Substitutions in a nanobody against a Vibrio putative phage regulatory protein

The target is a putative phage regulatory protein from Vibrio, possibly a single domain of it: MTCINKTRKQLIQLIHVGKSRLGMDEDTYRTMLTNIIGVSSAKDATWQQLEQVVTHMATLGFKPARSRQYSPKSGTARSRVTDAIRALWIVMFKQGFIEDGSEYALRVWIERTCGISSAQWLKDESASKVLESLKQWHKRVMVQRLAKPALKAESYREVCRQFELTGGAL

The starting nanobody, numbered sequentially along the chain, is: EVQLQASGGGLVQPGGSLRLSCAASGIIVSEYPMSWYRQAPGKQREVVATIAPNGYTFYQDSVEGRFTISRDMAKNTVYLQMNSLKPEDTAVYFCNAVEEGPRLTDYWGQGTQVTVSS

Modelled complex:
């Protein structure tokens, strides 16, 4: 499970596509929503809840076109890590941890916190280190918002899981 | 109040070594990205080395293999070990800490002069 997610609007649209492709009538659909996330309309769900619904629909056979964070044709492994960095930056912006979600602000963050230029961080080793540094910052701010300092000892994946379960969207 | 006290600069011959120290107060050095910057006369300040909170280190290409950034938790101090010094390493060196939040806040120490000359 990853904290790098589509926008809320994109998730709602994907769920509606999934409803149609799975052939769900309205009663079945609303029962599914109520059982999984406790609400009968996707517009009342948090980001985390919307992802839970998409994951469930995937278990029923729905394969959303945007289940991956990047296209298989996006290029090299370095391109995939760079895409993951950009996606996580946007996630943190939408979660309210970052004021400016722009590419420029990301490059400033990398330069100030990792001490490398944008050209240098495109190298395979540097990009991986940048991603891990961003994940560690993301973990710290999620632990702070959850007010659960014991989570500092847990993995990033576990902290993401806890954050998603609590509806950590603002 | 965050304070960063840089020291250890001096005059050395080419090929020599120096160790810079940045004693911090008001922060714990393992909780912030910590960097060394340098500024040569007439040039813009540039980052030389960084140690992230997770311990990962990053270096400017021109110093990689010659400089080592490290930290001592007991002394709350960050170091820059500079070996095989060259005249182009001549600059004022500054210690920096970054506080991460919705906006980034930089804390700077005063500079320490490093001069590499015969």
């Amino acid at each position: 499970m990853t904290c790098i997610n589509k926008t809320r609007k994109q998730l709602i649209q994907l769920i509606h596509v999934g409803k149609s492709r799975l052939g769900m009538d309205e009663d079945t659909y609303r029962t599914m929503l109520t059982n999984i996330i406790g609400v009968s309309s996707a517009k009342d769900a948090t980001w985390q809840q919307l992802e839970q619904v998409v994951t469930h629909m995937a278990t029923l056979g729905f394969k959303p076109a945007r289940s991956r964070q990047y296209s298989p044709k996006s290029g090299t492994a370095r391109s995939r890590v760079t895409d993951a960095i950009r996606a996580l930056w946007i996630v943190m912006f939408k979660q309210g941890f970052i004021e400016d979600g722009s590419e420029y602000a990301l490059r400033v963050w990398i330069e100030r916190t990792c001490g490398i230029s944008s050209a240098q961080w495109l190298k395979d080793e540097s990009a991986s280190k940048v991603l891990e540094s961003l994940k560690q910052w993301h973990k710290r701010v999620m632990v702070q918002r959850l007010a659960k300092p014991a989570l500092k000892a847990e993995s990033y994946r576990e902290v993401c899981r806890q954050f998603e379960l609590t509806g950590g969207a603002l | 109040e965050v304070q960063l006290q840089a020291s250890g600069g001096g005059l050395v011959q080419p090929g020599g070594s120096l160790r810079l120290s940045c004693a911090a107060s008001g922060i714990i050095v393992s909780e912030y990205p910590m960097s060394w910057y340098r500024q040569a006369p007439g040039k813009q300040r540039e980052v030389v080395a960084t140690i992230a909170p997770n311990g990962y280190t990053f270096y400017q290409d021109s110093v990689e293999g010659r400089f080592t950034i490290s930290r001592d938790m007991a002394k709350n101090t960050v170091y820059l070990q500079m070996n095989s010094l060259k005249p182009e390493d001549t600059a004022v060196y500054f210690c920096n800490a970054v506080e991460e939040g919705p906006r980034l806040t930089d804390y700077w120490g005063q500079g320490t002069q490093v001069t590499v000359s015969s």

All structures and binding outcomes below come from a model, and none has been measured.

Problem: If alanine goes in place of the nanobody's Tyr56, in CDR2, does predicted binding go down?

Solution: Yes, it drops. Tyr56 lies against the target's Lys129 and Glu132, whereas the alanine candidate cannot be placed on the target with confidence. A lone methyl group is probably too small to cover the carbon stems of those long side chains.

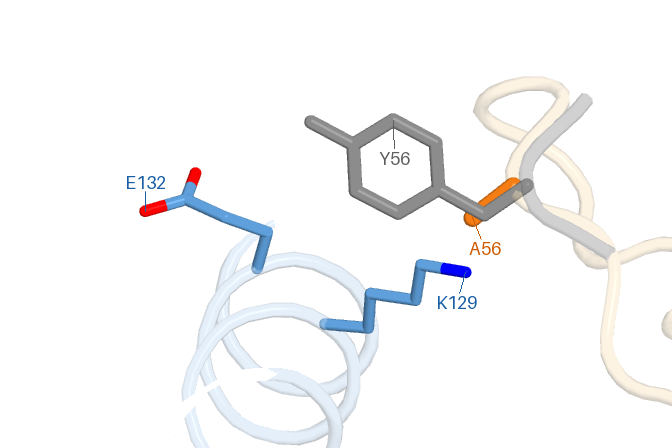
Alanine in place of Tyr56 near the target's Lys129 and Glu132, with the old side chain gray, the new one orange and target residues blue. Throughout, dashed lines are the polar contacts of just the one model drawn; only those that persist from model to model count as bonds in the text.

Problem: What is the expected effect on binding of leucine in place of Phe58, in CDR2?

Solution: It is expected to diminish binding greatly. Phe58 nestles against the target's Cys114, Ile116 and Lys129, and with leucine the model finds no reliable arrangement of the complex. Leucine is also hydrophobic, so the size and flat shape of the ring seem to matter here.

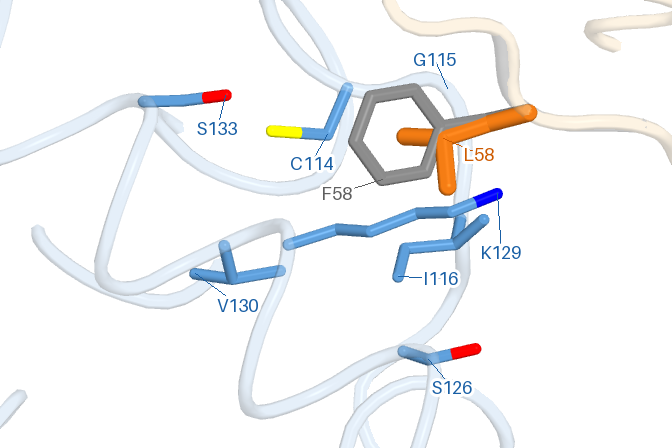
Leucine in place of Phe58, overlaid on the earlier design's pose, among target residues including Cys114, Ile116 and Lys129.

Problem: Is predicted binding worse or better with glutamine in place of Asn96, in CDR3?

Solution: Much worse. Asn96 only grazes the target's Arg112, yet lengthening it by one methylene leaves the binding mode uncertain. So faint a contact does not explain so large a loss.

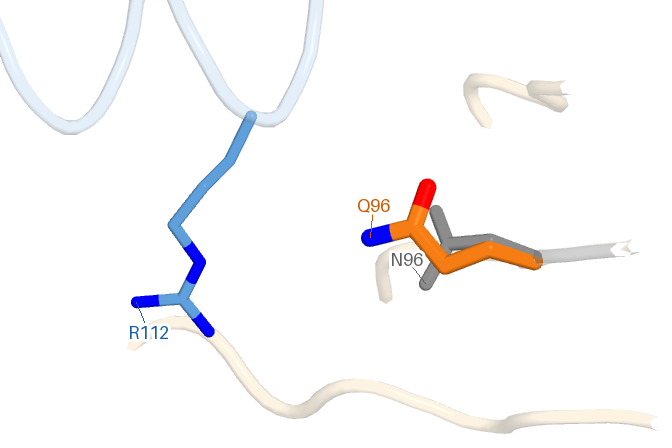
Glutamine in place of Asn96, with the target's Arg112.

Problem: With lysine in place of Arg103, in CDR3, does predicted binding fall?

Solution: No, it holds about steady. Arg103 rests on the target's Glu99 and forms a salt bridge with it, and lysine does both as well. Either long, positive side chain appears to serve. With nothing gained, the starting nanobody remains the best design so far.

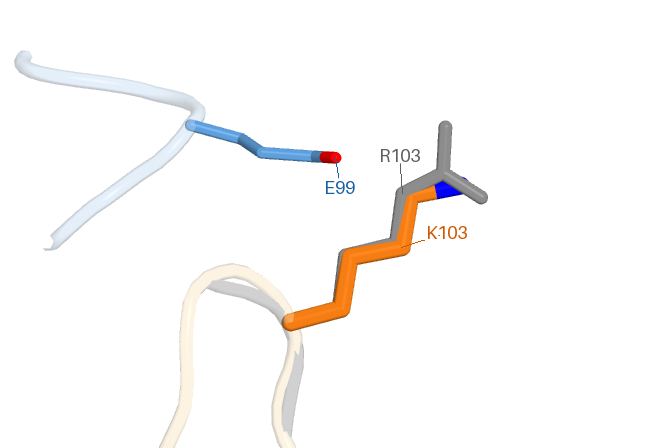
Lysine in place of Arg103, with the target's Glu99.

Problem: How is arginine in place of Leu104, in CDR3, expected to affect binding?

Solution: It should weaken binding sharply. Leu104 sits against the target's Trp109 and Arg112, while the arginine candidate has no dependable fit. The substitution likely spoils a snug hydrophobic contact and brings a positive charge close to that of Arg112.

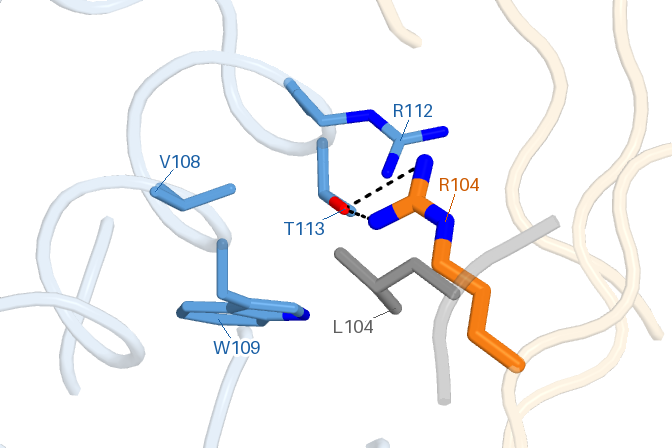
Arginine in place of Leu104, with the target's Val108, Trp109, Arg112 and Thr113.

Problem: Is modelled binding worse or better with lysine in place of Tyr56, in CDR2?

Solution: Far worse. The tyrosine's contact with the target's Lys129 and Glu132 gives way to a complex the model cannot settle. Lysine could in principle pair with Glu132, but repulsion from Lys129 and the loss of a firm packing surface may outweigh that.

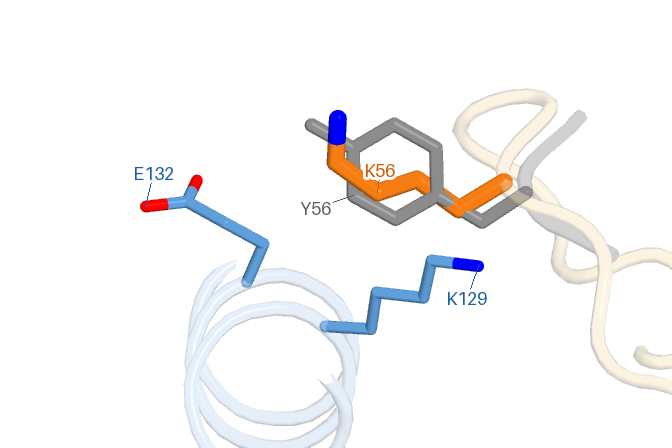
Lysine in place of Tyr56, with the target's Lys129 and Glu132.

Problem: If aspartate is introduced in place of Val98, in CDR3, does predicted binding go down?

Solution: Yes, steeply. Val98 presses on the target's Arg112 and Thr113, and no trustworthy placement emerges with aspartate. A nearby arginine does not guarantee a salt bridge, and a short carboxylate in a packed spot probably gives up water without finding a well-aligned partner.

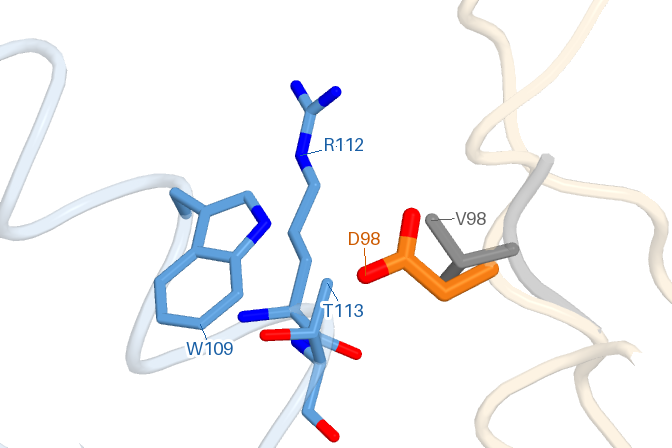
Aspartate in place of Val98, overlaid on the earlier design's pose, with the target's Trp109, Arg112 and Thr113.

Problem: What effect on binding is expected from histidine in place of Tyr59, in CDR2?

Solution: Essentially none is expected. Tyr59 just brushes the target's Gln120, and His59 makes a backbone hydrogen bond to it, while the nanobody's Val98 loses its contact with the target's Thr113. These shifts may cancel, or this side chain may simply matter little. The substitution is not kept.

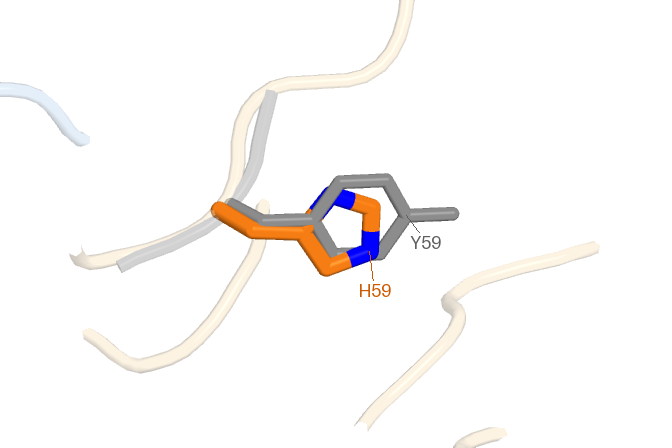
Histidine in place of Tyr59, with no target residue near enough to be drawn.

Problem: Is predicted binding worse or better with valine in place of Leu104, in CDR3?

Solution: Worse. Leucine reaches the target's Trp109 and Arg112, but with valine the nanobody's position is in doubt. Valine stays hydrophobic, which may be why it costs less than arginine, yet it is probably too short to fill the space.

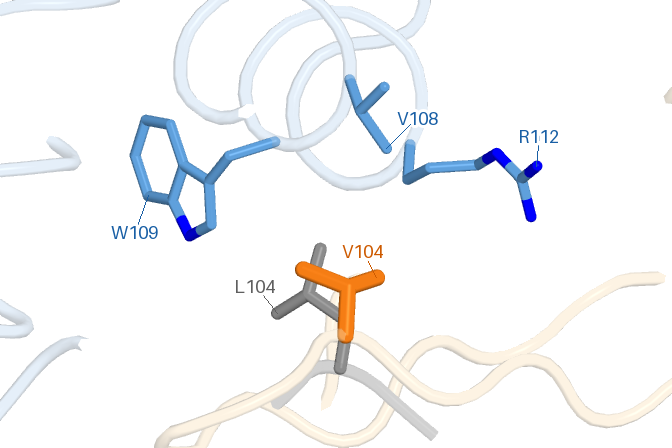
Valine in place of Leu104, with the target's Val108, Trp109 and Arg112.

Problem: Does computed binding decline with tyrosine in place of Phe58, in CDR2?

Solution: Yes, and by a lot. Tyrosine keeps the ring that meets the target's Cys114, Ile116 and Lys129, but the model no longer docks the nanobody convincingly. The added hydroxyl presumably lacks either room or a hydrogen-bond partner, so being aromatic is not enough.

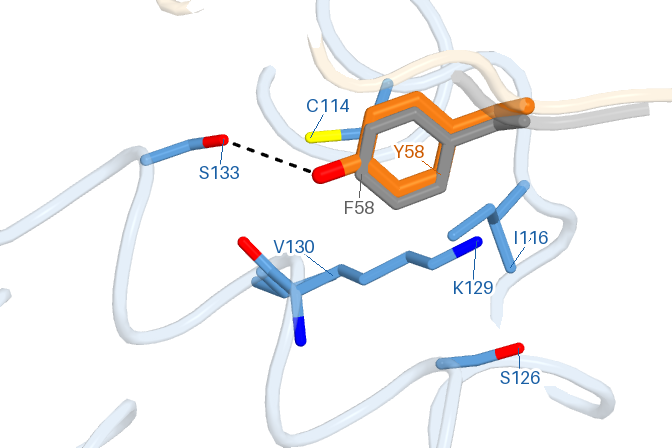
Tyrosine in place of Phe58, among target residues including Cys114, Ile116, Lys129 and Val130.

Problem: What is lysine in place of Phe58, in CDR2, expected to do to binding?

Solution: It is expected to reduce binding severely. No clear binding geometry survives the change. Lysine would bring a charge to the target's nonpolar Cys114 and Ile116, next to the like charge of Lys129. Taken with leucine and tyrosine, this suggests a site closely matched to phenylalanine.

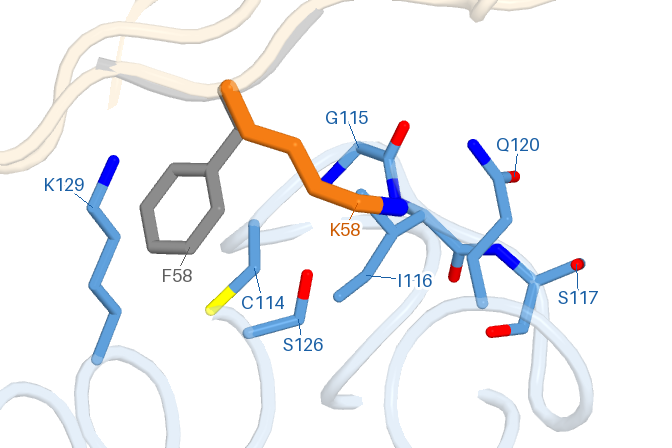
Lysine in place of Phe58, overlaid on the earlier design's pose, among target residues including Cys114, Ile116 and Lys129.

Problem: Is predicted binding worse or better with threonine in place of Ala52, in CDR2?

Solution: Better, and this candidate becomes the best design so far. Ala52 skims the target's Ser133, and the larger threonine also lightly meets Thr113 and Cys114. Elsewhere, the nanobody's Asp61 loses its salt bridge with the target's Lys123, and its Val98 comes away from Arg112 and Thr113. Threonine may fill a small gap, but the contacts alone do not account for the gain.

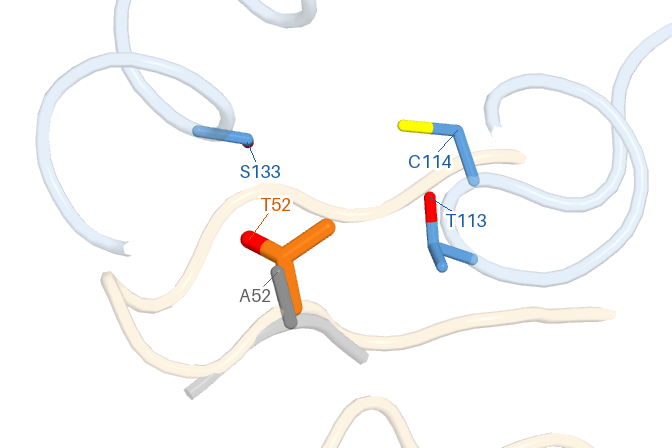
Threonine in place of Ala52, with the target's Thr113, Cys114 and Ser133.

Problem: With Thr52 retained, does histidine in place of Tyr56, in CDR2, lower predicted binding?

Solution: Yes, it falls. Histidine lies on the target's Lys129 and Glu132 just as tyrosine does, so the contacts do not reveal why. Its smaller, more polar ring may be a poorer cover for their carbon stems.

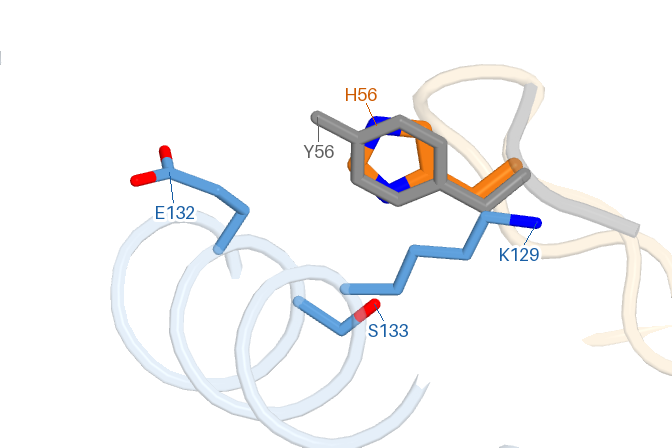
Histidine in place of Tyr56, with the target's Lys129, Glu132 and Ser133.

Problem: What is the expected effect on binding of arginine in place of Tyr56, in CDR2?

Solution: A large loss of binding is expected. Tyrosine's packing against the target's Lys129 and Glu132 is replaced by an unresolved interface. This echoes lysine and suggests that a long, positive side chain is unwelcome beside Lys129, even with Glu132 close by.

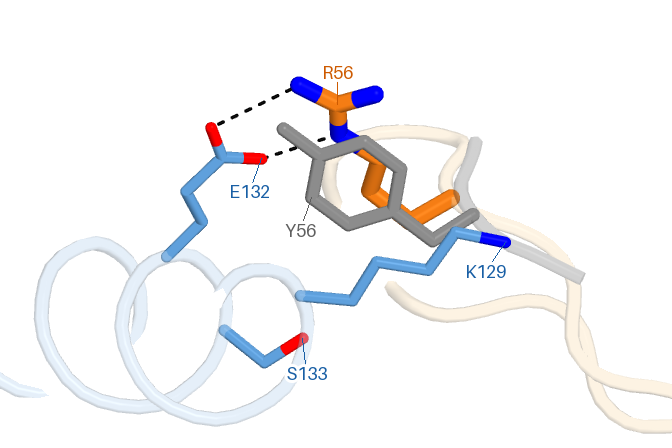
Arginine in place of Tyr56, with the target's Lys129, Glu132 and Ser133.

Problem: Is modelled binding worse or better with isoleucine in place of Tyr56, in CDR2?

Solution: Better, so Ile56 joins Thr52 in the best design so far. Isoleucine keeps the contact with the target's Lys129 and Glu132. The nanobody's Asn54 gains a hydrogen bond to the target's Arg140, its Asp61 recovers the salt bridge with Lys123, and its Leu104 meets Thr113. Its Glu100, however, gives up a hydrogen bond to Trp109 and contact with Thr113. The position seems to need nonpolar bulk more than a ring, which also fits the results for alanine, lysine, histidine and arginine.

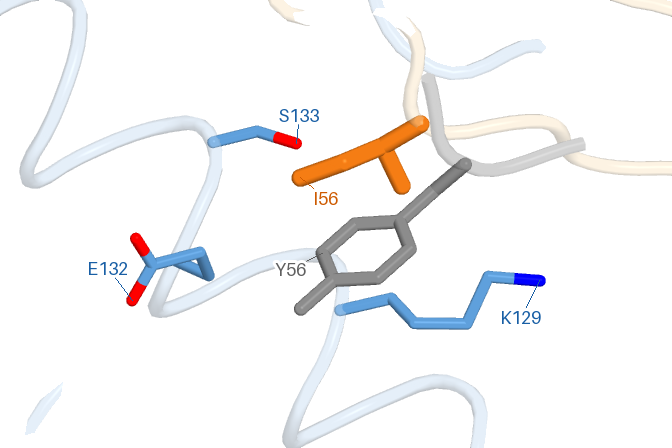
Isoleucine in place of Tyr56, with the target's Lys129, Glu132 and Ser133.

Problem: If leucine goes in place of Asn54, in CDR2, does predicted binding go down?

Solution: Yes, it plunges. Asn54 leans on the target's Gln136 and hydrogen bonds to Arg140, whereas the leucine candidate cannot be positioned reliably. Leucine is similar in size but has no side-chain group for hydrogen bonding, so it probably suits these polar neighbors poorly.

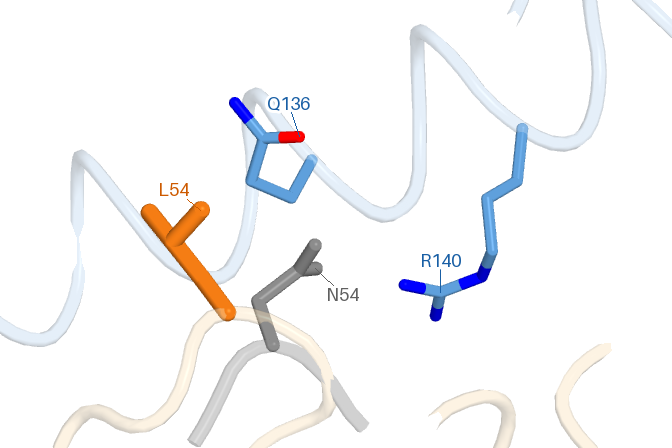
Leucine in place of Asn54, with the target's Gln136 and Arg140.

Problem: How is glutamate in place of Asp106, in CDR3, expected to affect binding?

Solution: It is expected to enhance binding, and the substitution is kept. Glutamate preserves aspartate's salt bridge with the target's Arg112 and also lies against that side chain, plausibly thanks to its extra methylene. The nanobody's Leu104 trades contact with the target's Thr113 for Val108, and its Arg103 parts from Glu99, losing that salt bridge.

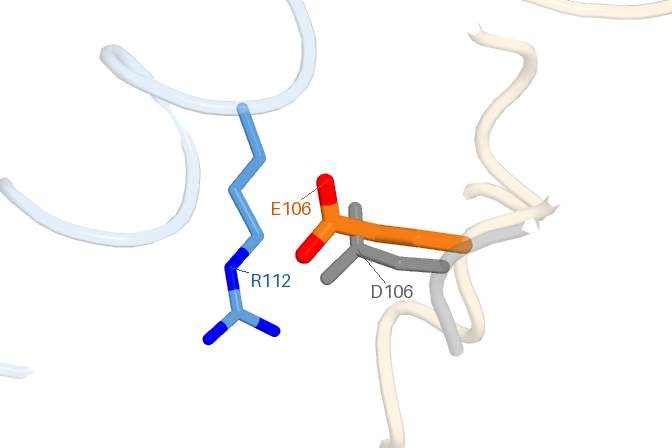
Glutamate in place of Asp106, with the target's Arg112.

The best design overall carries Thr52, Ile56 and Glu106. It is predicted to bind far better than the starting nanobody, with a confidently modelled interface, and its sequence is: EVQLQASGGGLVQPGGSLRLSCAASGIIVSEYPMSWYRQAPGKQREVVATITPNGITFYQDSVEGRFTISRDMAKNTVYLQMNSLKPEDTAVYFCNAVEEGPRLTEYWGQGTQVTVSS

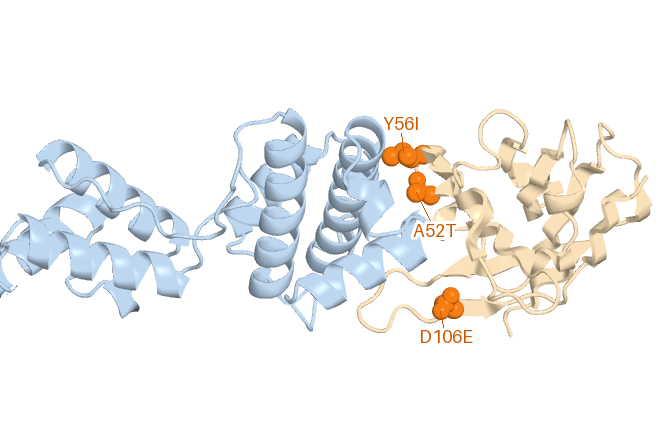
The final complex, with the target pale blue, the nanobody pale orange and the side chains that differ from the start as orange spheres.

Against this target, the predictions favor a closely fitted nonpolar center. The nanobody's Phe58 covers the target's Cys114, Ile116, Lys129 and Val130, and every replacement tried there fares much worse. Position 56 does best with isoleucine against the target's Lys129 and Glu132, and position 52 prefers threonine to alanine. In CDR3, Leu104 supplies hydrophobic reach to the target's Val108, Trp109 and Arg112, while Val98 also rests on Arg112.

Around that center, the predictions favor polar partners for the target's positive residues. These are glutamate at 106 for Arg112, asparagine at 54 for Arg140, and the unvaried Glu100 and Asp61 for Arg140 and Lys123. Nanobody positions 59 and 103 tolerate the one substitution tried at each. The model disfavors positive charge at nanobody positions 56, 58 and 104, aspartate at 98, undersized side chains at 56 and 104, histidine at 56, leucine at 54 and glutamine at 96.